# Fitting a nanobody to ubiquitin-conjugating enzyme E2 6

How does a binder grip a surface where oily side chains, small hydroxyl groups and bare backbone lie side by side? That is the problem at this site on the eukaryotic ubiquitin-conjugating enzyme E2 6, formed by a helix and its neighboring loops. Every verdict on binding here is a prediction drawn from a modeled interface, so neither structures nor outcomes are measured.

The target sequence: MASKQAHKRLMKEHADLNKAPPPFIIARPKESDILEWHYIIRGPPDTPYEGGEFWGTVIFPADYPFKPPGIKMLTPSGRFQPDRKICTSMSDYHPGSWNPAWSVATILTGLLSFMVGDEMTTGSVRSSDADRRIYAKRSHAYNMLSPFETHGPLSITS

The starting nanobody (VHH): AVQLQASGGGFVQPGGSLRLSCAASGFVFAIYTMGWFRQAPGKEREFVSYIMPVSGDTYYEDSVKGRFTISRDNSKNTVYLQMNSLRAEDTATYYCAAVNPLLNPIREEEYSYWGQGTQVTVSS

Backbone model:
């Protein structure tokens, strides 16, 4: 259950996200759980992900922002292992791991910046750009069969 | 091929102003934190300023705070540094650079892409 601070913070972040949406990114919390967010990343032009649509989750801790969220990408991309947590920062090799001032918009923008690069971290997968283009083309068919598209907060049917 | 092309440097008297530009290509500019660094002759390169993507939040090294303004224009893939009230100690080569927003933008070693630099000389 979200703390009062986490709830207030995430409500503000949702409003800020709607006011100034990051490029290539859509995200919403579940109506019944402000701590569970779903996102879609649209593959940027001039990347192997162009034309792809990649769904995932950001799960915030009840004491957010004092602890970082967990992030997963569920749509196969050739960049991240589906069903595996992705490191919320590359801090394992760098100082300044979690920054409580980071918003969900910053977190997802940073995830996309990491996605389009080649650096390896927990939850990443090594593949070729050619494989990643195949995953991008297949992403729409995968997402149509996914519970996220039919039951999640970004579903067109809900 | 990634390019960060810095320009707008020159010679200026103390108290004068310059506006630096840094045009980006070959990467997804809109999702990176952009920073400016500077290096005076015989000195280590030092942080000057950064601007976050999306939020536009800015941060300045103490010696330039109030005099320098960083900005970005995603439609032109360009970051700017407006430098006012210039002093002799601002004389340096100024470099723009790009970094993942989840990395520490004050630390130069975190940055993925670097421009070639533009010379700023402040003297009477």
């Amino acid at each position: 259950m979200a703390s009062k601070q986490a709830h207030k913070r995430l409500m503000k972040e949702h409003a800020d996200l709607n006011k100034a949406p990051p490029p290539f990114i859509i995200a919403r919390p579940k109506e019944s759980d402000i701590l569970e967010w779903h996102y879609i990343i649209r593959g940027p032009p001039d990347t192997p992900y162009e034309g792809g649509e990649f769904w995932g989750t950001v799960i915030f801790p009840a004491d957010y922002p004092f602890k970082p969220p967990g992030i997963k990408m569920l749509t196969p991309s050739g960049r991240f292992q589906p069903d595996r947590k992705i490191c919320t920062s590359m801090s394992d090799y760098h100082p300044g791991s979690w920054n409580p001032a980071w918003s969900v918009a910053t977190i997802l923008t940073g995830l996309l910046s990491f996605m389009v690069g080649d650096e390896m971290t927990t939850g990443s997968v090594r593949s070729s750009d050619a494989d990643r283009r195949i995953y991008a083309k297949r992403s729409h068919a995968y997402n149509m069969l996914s519970p996220f598209e039919t039951h999640g907060p970004l579903s067109i049917t809900s | 091929a990634v390019q960060l092309q810095a320009s707008g440097g020159g010679f200026v008297q103390p108290g004068g102003s310059l506006r630096l530009s840094c045009a980006a290509s070959g990467f997804v500019f809109a999702i990176y934190t952009m920073g400016w660094f500077r290096q005076a002759p015989g000195k280590e390169r030092e942080f000057v300023s950064y601007i976050m993507p999306v939020s536009g939040d800015t941060y300045y090294e103490d010696s330039v705070k109030g005099r320098f303004t960083i900005s970005r224009d995603n439609s032109k893939n360009t970051v700017y540094l407006q430098m006012n009230s210039l002093r002799a100690e601002d004389t340096a080569t100024y470099y723009c650079a790009a970094v993942n927003p989840l990395l520490n933008p004050i630390r130069e070693e975190e940055y993925s892409y670097w421009g070639q630099g533009t010379q700023v000389t402040v003297s009477s």

Numbering is sequential along each chain, with no antibody scheme. Every edit is in one of the nanobody's three binding loops, CDR1 to CDR3, and each step is compared with the current lead, the best design up to that point.

## CDR3 and the target helix

What do P101V and L102Q, together in CDR3, do to predicted binding? They impair it. In the starting design, binder P101 rests on target T109 and G110, while binder L102 nestles among target W102, T106, I107 and G110. Glycine has no side chain, so G110 lets both come close to the helix.

The variant cannot be placed on the target with confidence. Valine frees a backbone that proline restrains, and glutamine brings an amide into largely nonpolar surroundings, so either could be responsible.

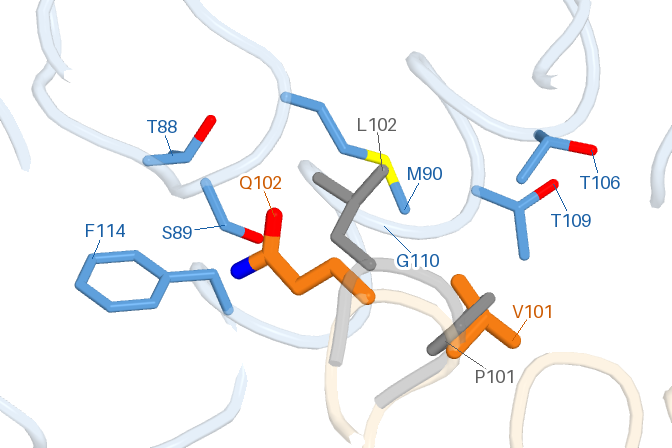
L102Q and P101V are shown near target T106, T109 and G110, with old side chains in gray, new ones in orange and target residues in blue. In every panel, a dashed line is a polar contact in that particular model; the text goes by what most predictions agree on, which may be fewer bonds.

Is the variant with V54L in CDR2 and L102F in CDR3 a downgrade from the current lead? Yes, it is predicted to be a large one. Binder V54 lies against P22 in a target loop, and binder L102 sits against the helix, but after the edits no reliable arrangement emerges. Both replacements are hydrophobic and larger than the originals, which suggests a problem of size or shape at one position or both.

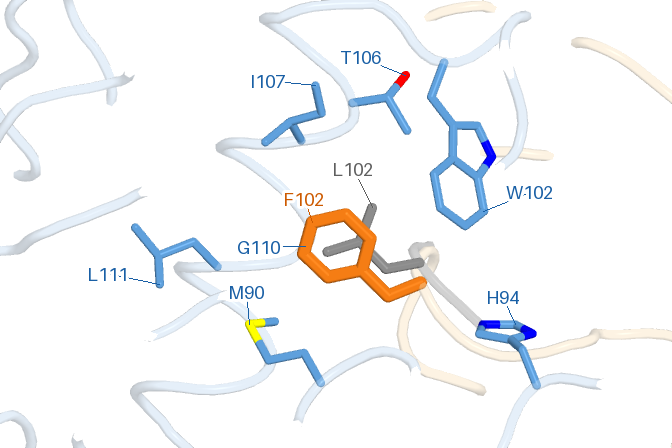
L102F is shown among target W102, T106, I107 and G110.

Is the L102N variant expected to bind more or less avidly than the current lead? Less avidly. Leucine's contacts with target W102, T106, I107 and G110 give way to an uncertain placement. Asparagine is close to leucine in size, but its amide is costly to remove from water. With the glutamine and phenylalanine variants, this suggests that the spot favors both the oiliness and the shape of leucine.

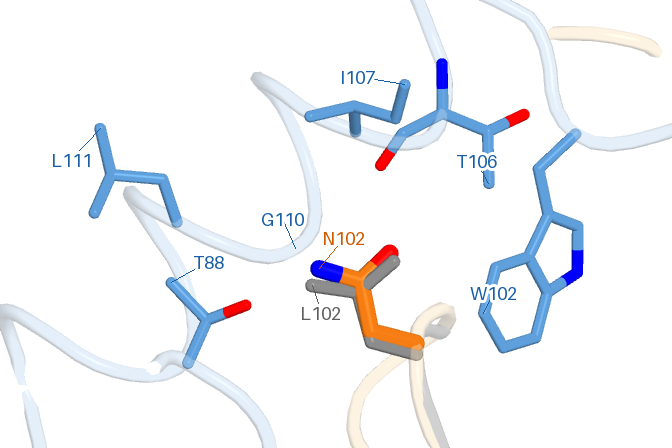
L102N is shown beside target W102, T106, I107 and G110.

## CDR1 and CDR3 around target T109 and S113

Do I31S in CDR1 and P101S in CDR3 leave binding intact? No, predicted binding falls sharply. Binder I31 spans target T109, L112 and S113, and binder P101 covers the adjacent stretch of helix. With two serines, the model finds no dependable fit. Loss of nonpolar surface is a plausible cause, though the share of each edit is unknown.

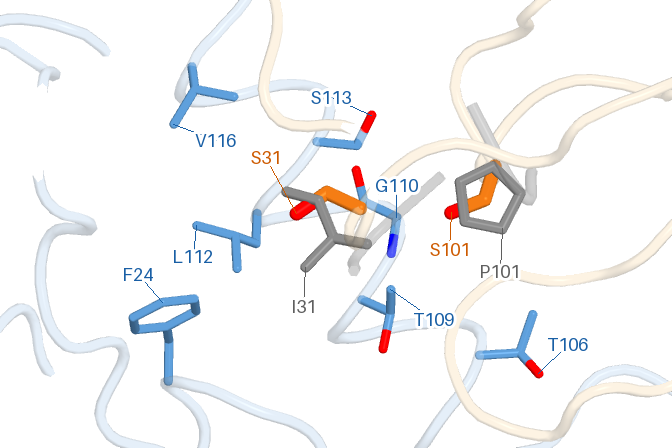
I31S and P101S are shown with target T109, G110, L112 and S113.

Would I31Q be worth keeping for binding? No, modeled binding declines steeply. Isoleucine lays a branched hydrocarbon against target T109, L112 and S113, whereas the glutamine variant has no convincing position. Glutamine has ample length, so the likely trouble, as with serine, is a polar group replacing a well-fitted oily one.

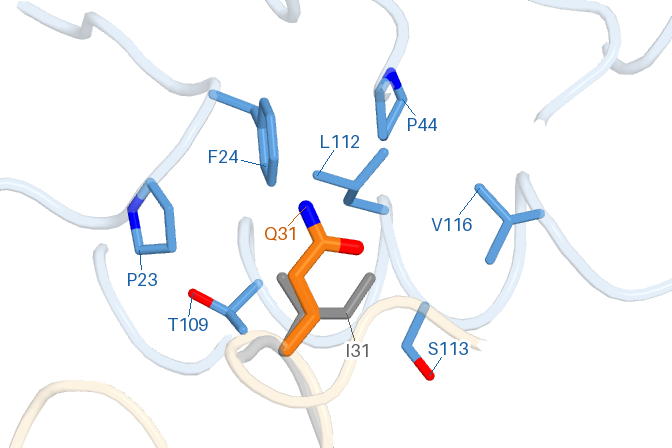
I31Q, laid onto the earlier design's pose, is shown near target T109, L112 and S113.

How does N100L in CDR3 affect predicted binding? It impairs it severely. Binder N100 forms a hydrogen bond to the backbone of target G110 and presses against G110 and S113. Leucine's side chain cannot make that bond, and the variant's placement is unreliable. This part of the helix appears to need a polar partner.

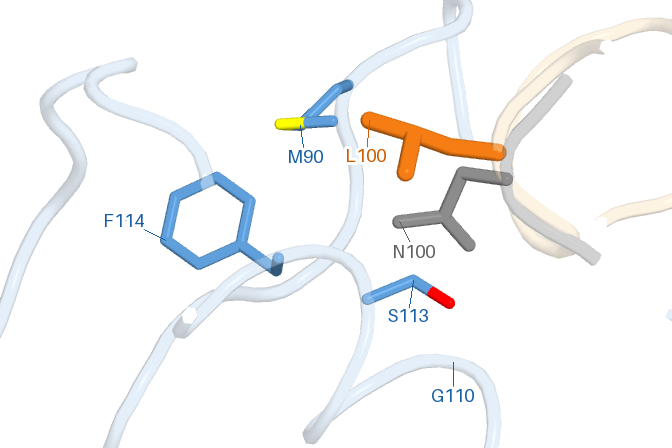
N100L is shown beside target G110, S113 and F114.

## CDR2 and CDR3 around target T106 and T109

Should P53L in CDR2 count as a downgrade? Yes, the prediction puts it below the current lead. Binder P53 leans on target T109, and with leucine there the complex is too uncertain to read. Proline may hold the loop in a useful shape, or leucine may be too bulky for the space.

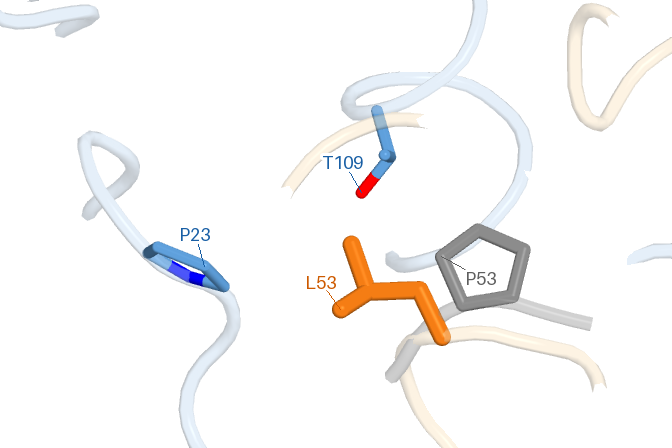
P53L is shown with target P23 and T109.

Does P101L in CDR3 make the modeled grip tighter or looser? Looser. The proline ring fits against target T109 and G110, while the leucine variant settles into no trustworthy position. Since this edit stands alone, it shows that hydrophobic character is not enough in the model. Proline's compactness or rigidity probably matters, which also fits the valine and serine variants.

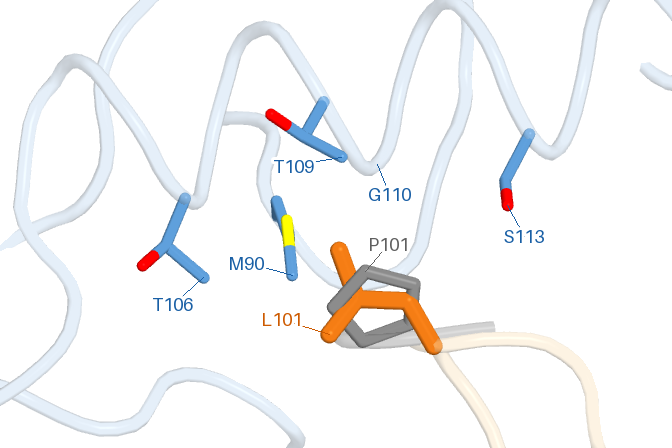
P101L is shown near target T106, T109, G110 and S113.

Does binding hold up under M52S in CDR2 and P101M in CDR3? No, it is predicted to weaken. Binder M52 only grazes target T106, while binder P101 sits on target T109 and G110. The new contacts cannot be assigned with confidence. Losing the proline could again explain the result, but serine may contribute. The starting design remains the current lead.

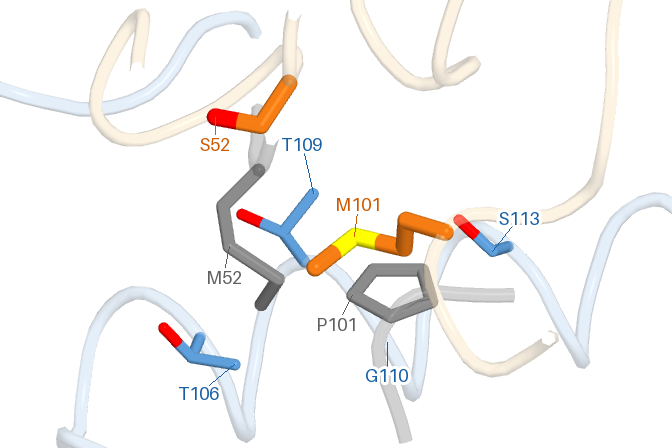
P101M and M52S are shown with target T106, T109 and G110.

## The margins of the interface

If R107K in CDR3 were adopted, would it be worth keeping? Yes, predicted binding improves. Neither arginine nor lysine at this binder position makes a lasting contact with the target, and both carry a positive charge. The contacts do not explain the gain. R107K is carried forward in the current lead.

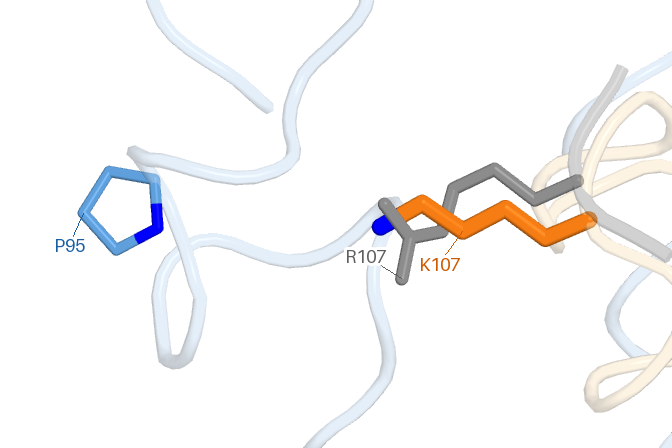
R107K is shown with target P95.

What does M52E in CDR2 do to computed binding? It impairs it greatly. Methionine merely brushes target T106, yet the glutamate variant has no reliable placement. So light a contact hardly accounts for the loss. One possibility is that the new charge sits partly shielded from water with nothing to balance it.

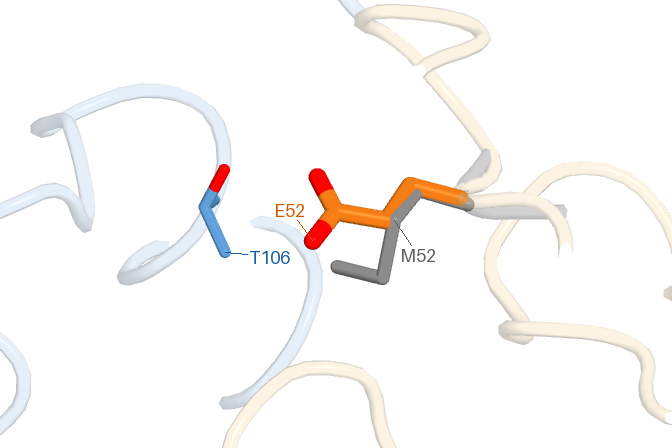
M52E is shown beside target T106.

Is the pair A30V and Y32H in CDR1 a downgrade from the current lead? No, it is a predicted upgrade. Binder A30 scarcely reaches target P23, whereas valine rests against its ring. Binder Y32 only skims target S113 and V116 in the current lead, whereas histidine lies against S113 and forms a hydrogen bond with it. Elsewhere, binder N100 gains packing against target G110, and binder V28 loses its contact with target F24.

Valine's extra carbons may fill a gap, and histidine's ring nitrogens suit a serine partner, but neither edit can be credited alone. Both join R107K in the current lead.

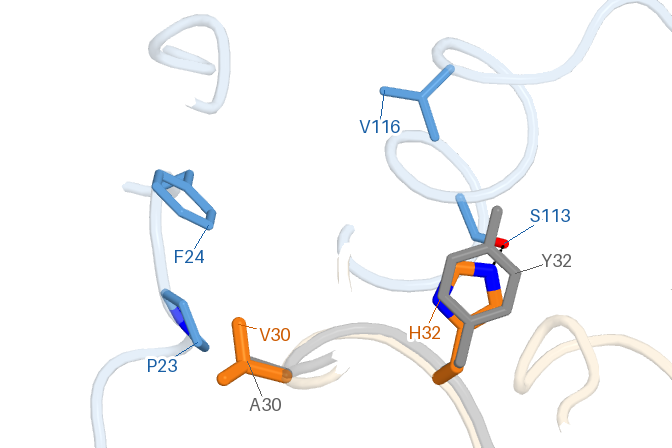
Y32H and A30V are shown near target P23, F24, S113 and V116.

## The helix face and its flanking loops

With M52Q in CDR2 and L102F in CDR3, is the nanobody expected to bind more or less avidly? Far less avidly. Binder M52 has a glancing contact with target T106, and binder L102 is surrounded by target M90, W102, T106, I107 and G110. The variant yields no credible complex. Both variants containing L102F fare very poorly, which points to crowding by the aromatic ring, although each carries a second edit.

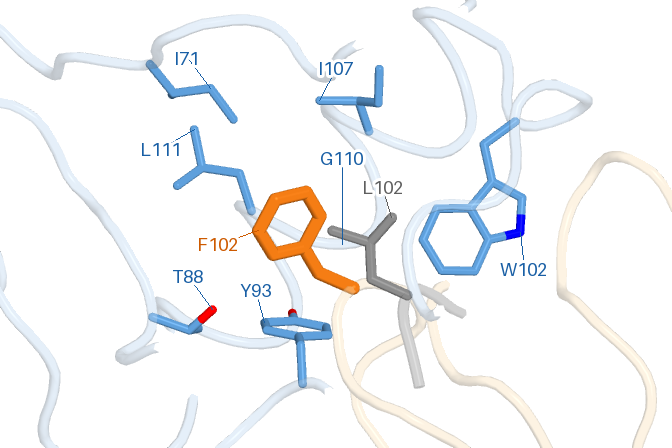
L102F is shown among target Y93, W102, I107, G110 and L111.

Does P53L, now made in CDR2 of the current lead, leave binding intact? No, it is predicted to impair it greatly. Here the proline only just touches target T109, and leucine makes no consistent target contact. Binder V28 regains target F24, but binder H32 loses its packing against target S113. These shifts in CDR1 suggest that the proline matters more for loop shape and the nanobody's seating than for its own contact.

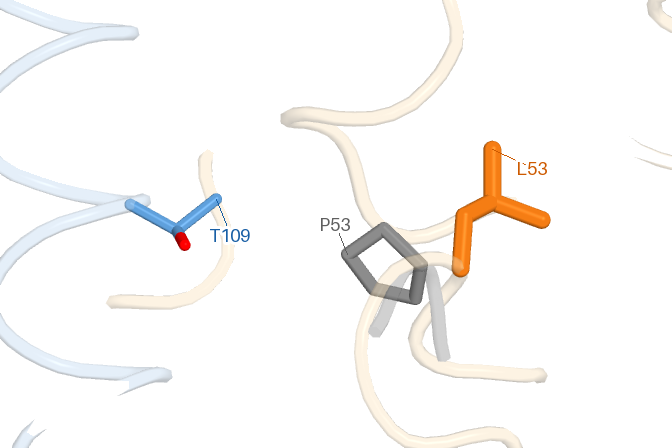
P53L is shown beside target T109.

Would L103Y in CDR3 earn a place in the design? Yes, modeled binding improves with it. Leucine lies against target M90, while tyrosine instead meets target E119, packing against it and forming a hydrogen bond. A longer side chain tipped with a hydroxyl suits an acidic partner, which plausibly explains the gain. L103Y becomes part of the current lead.

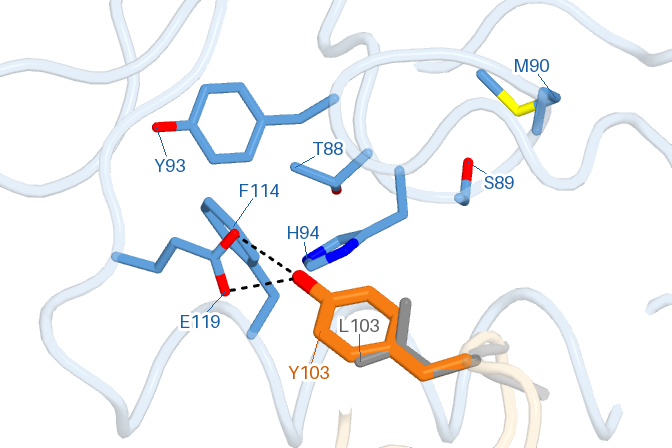
L103Y is shown with target M90, H94, F114 and E119.

What does I31Q in CDR1 do to the current lead's predicted binding? It impairs it severely. Binder I31 still covers target T109, L112 and S113, and glutamine again leaves the placement unresolved. The edits adopted elsewhere apparently do not relieve the need for a nonpolar side chain here.

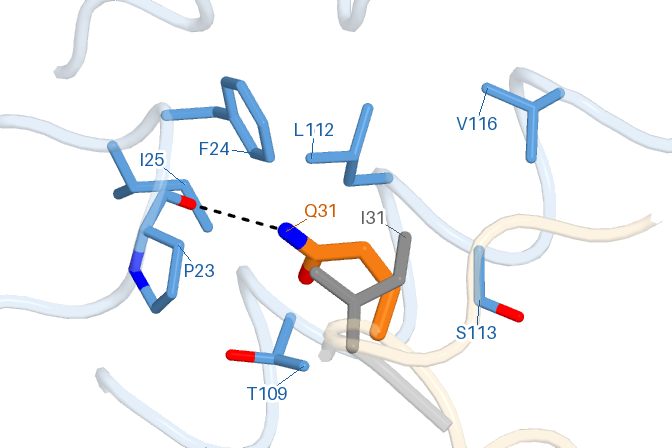
I31Q, laid onto the earlier design's pose, is shown near target F24, T109, L112 and S113.

## The whole interface

Which design comes out best? It is the one carrying A30V, Y32H, L103Y and R107K, which has a confidently modeled interface and is predicted to bind far better than the start.

Its sequence: AVQLQASGGGFVQPGGSLRLSCAASGFVFVIHTMGWFRQAPGKEREFVSYIMPVSGDTYYEDSVKGRFTISRDNSKNTVYLQMNSLRAEDTATYYCAAVNPLYNPIKEEEYSYWGQGTQVTVSS

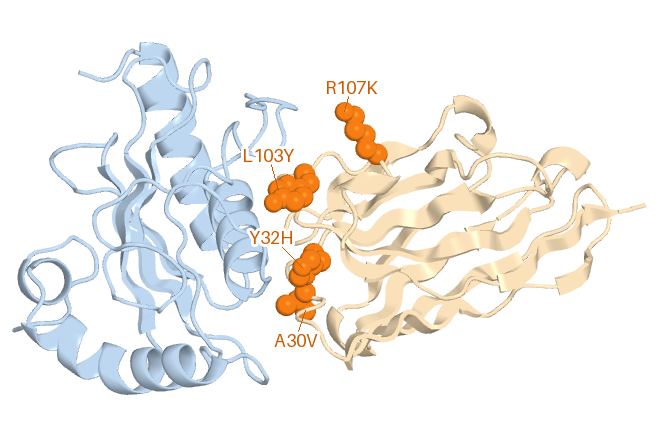
The final complex is shown with the target in pale blue, the binder in pale orange and the side chains that differ from the start as orange spheres.

What does this target want from a binder? Along its helix, the predictions favor closely fitted nonpolar side chains: binder I31 against target T109, L112 and S113, binder P101 over target T109 and G110, and binder L102 beside target W102 and I107. Binder V28, V30 and V54 extend this surface onto target P44, P23 and P22, respectively, though none is tested alone.

The predictions also favor polar groups that have a partner. Binder N100 forms a hydrogen bond with the backbone of target G110, binder H32 with target S113, and binder Y103 with target E119. The unedited binder E110 adds one to target H94. Lysine is preferred to arginine at binder position 107, for no evident reason.

They disfavor polar replacements for binder I31 or L102, a hydrocarbon in place of N100, glutamate at position 52, and probably an aromatic ring at 102. They also favor keeping binder P53 and P101, where even a hydrophobic leucine is a poor substitute for the proline ring.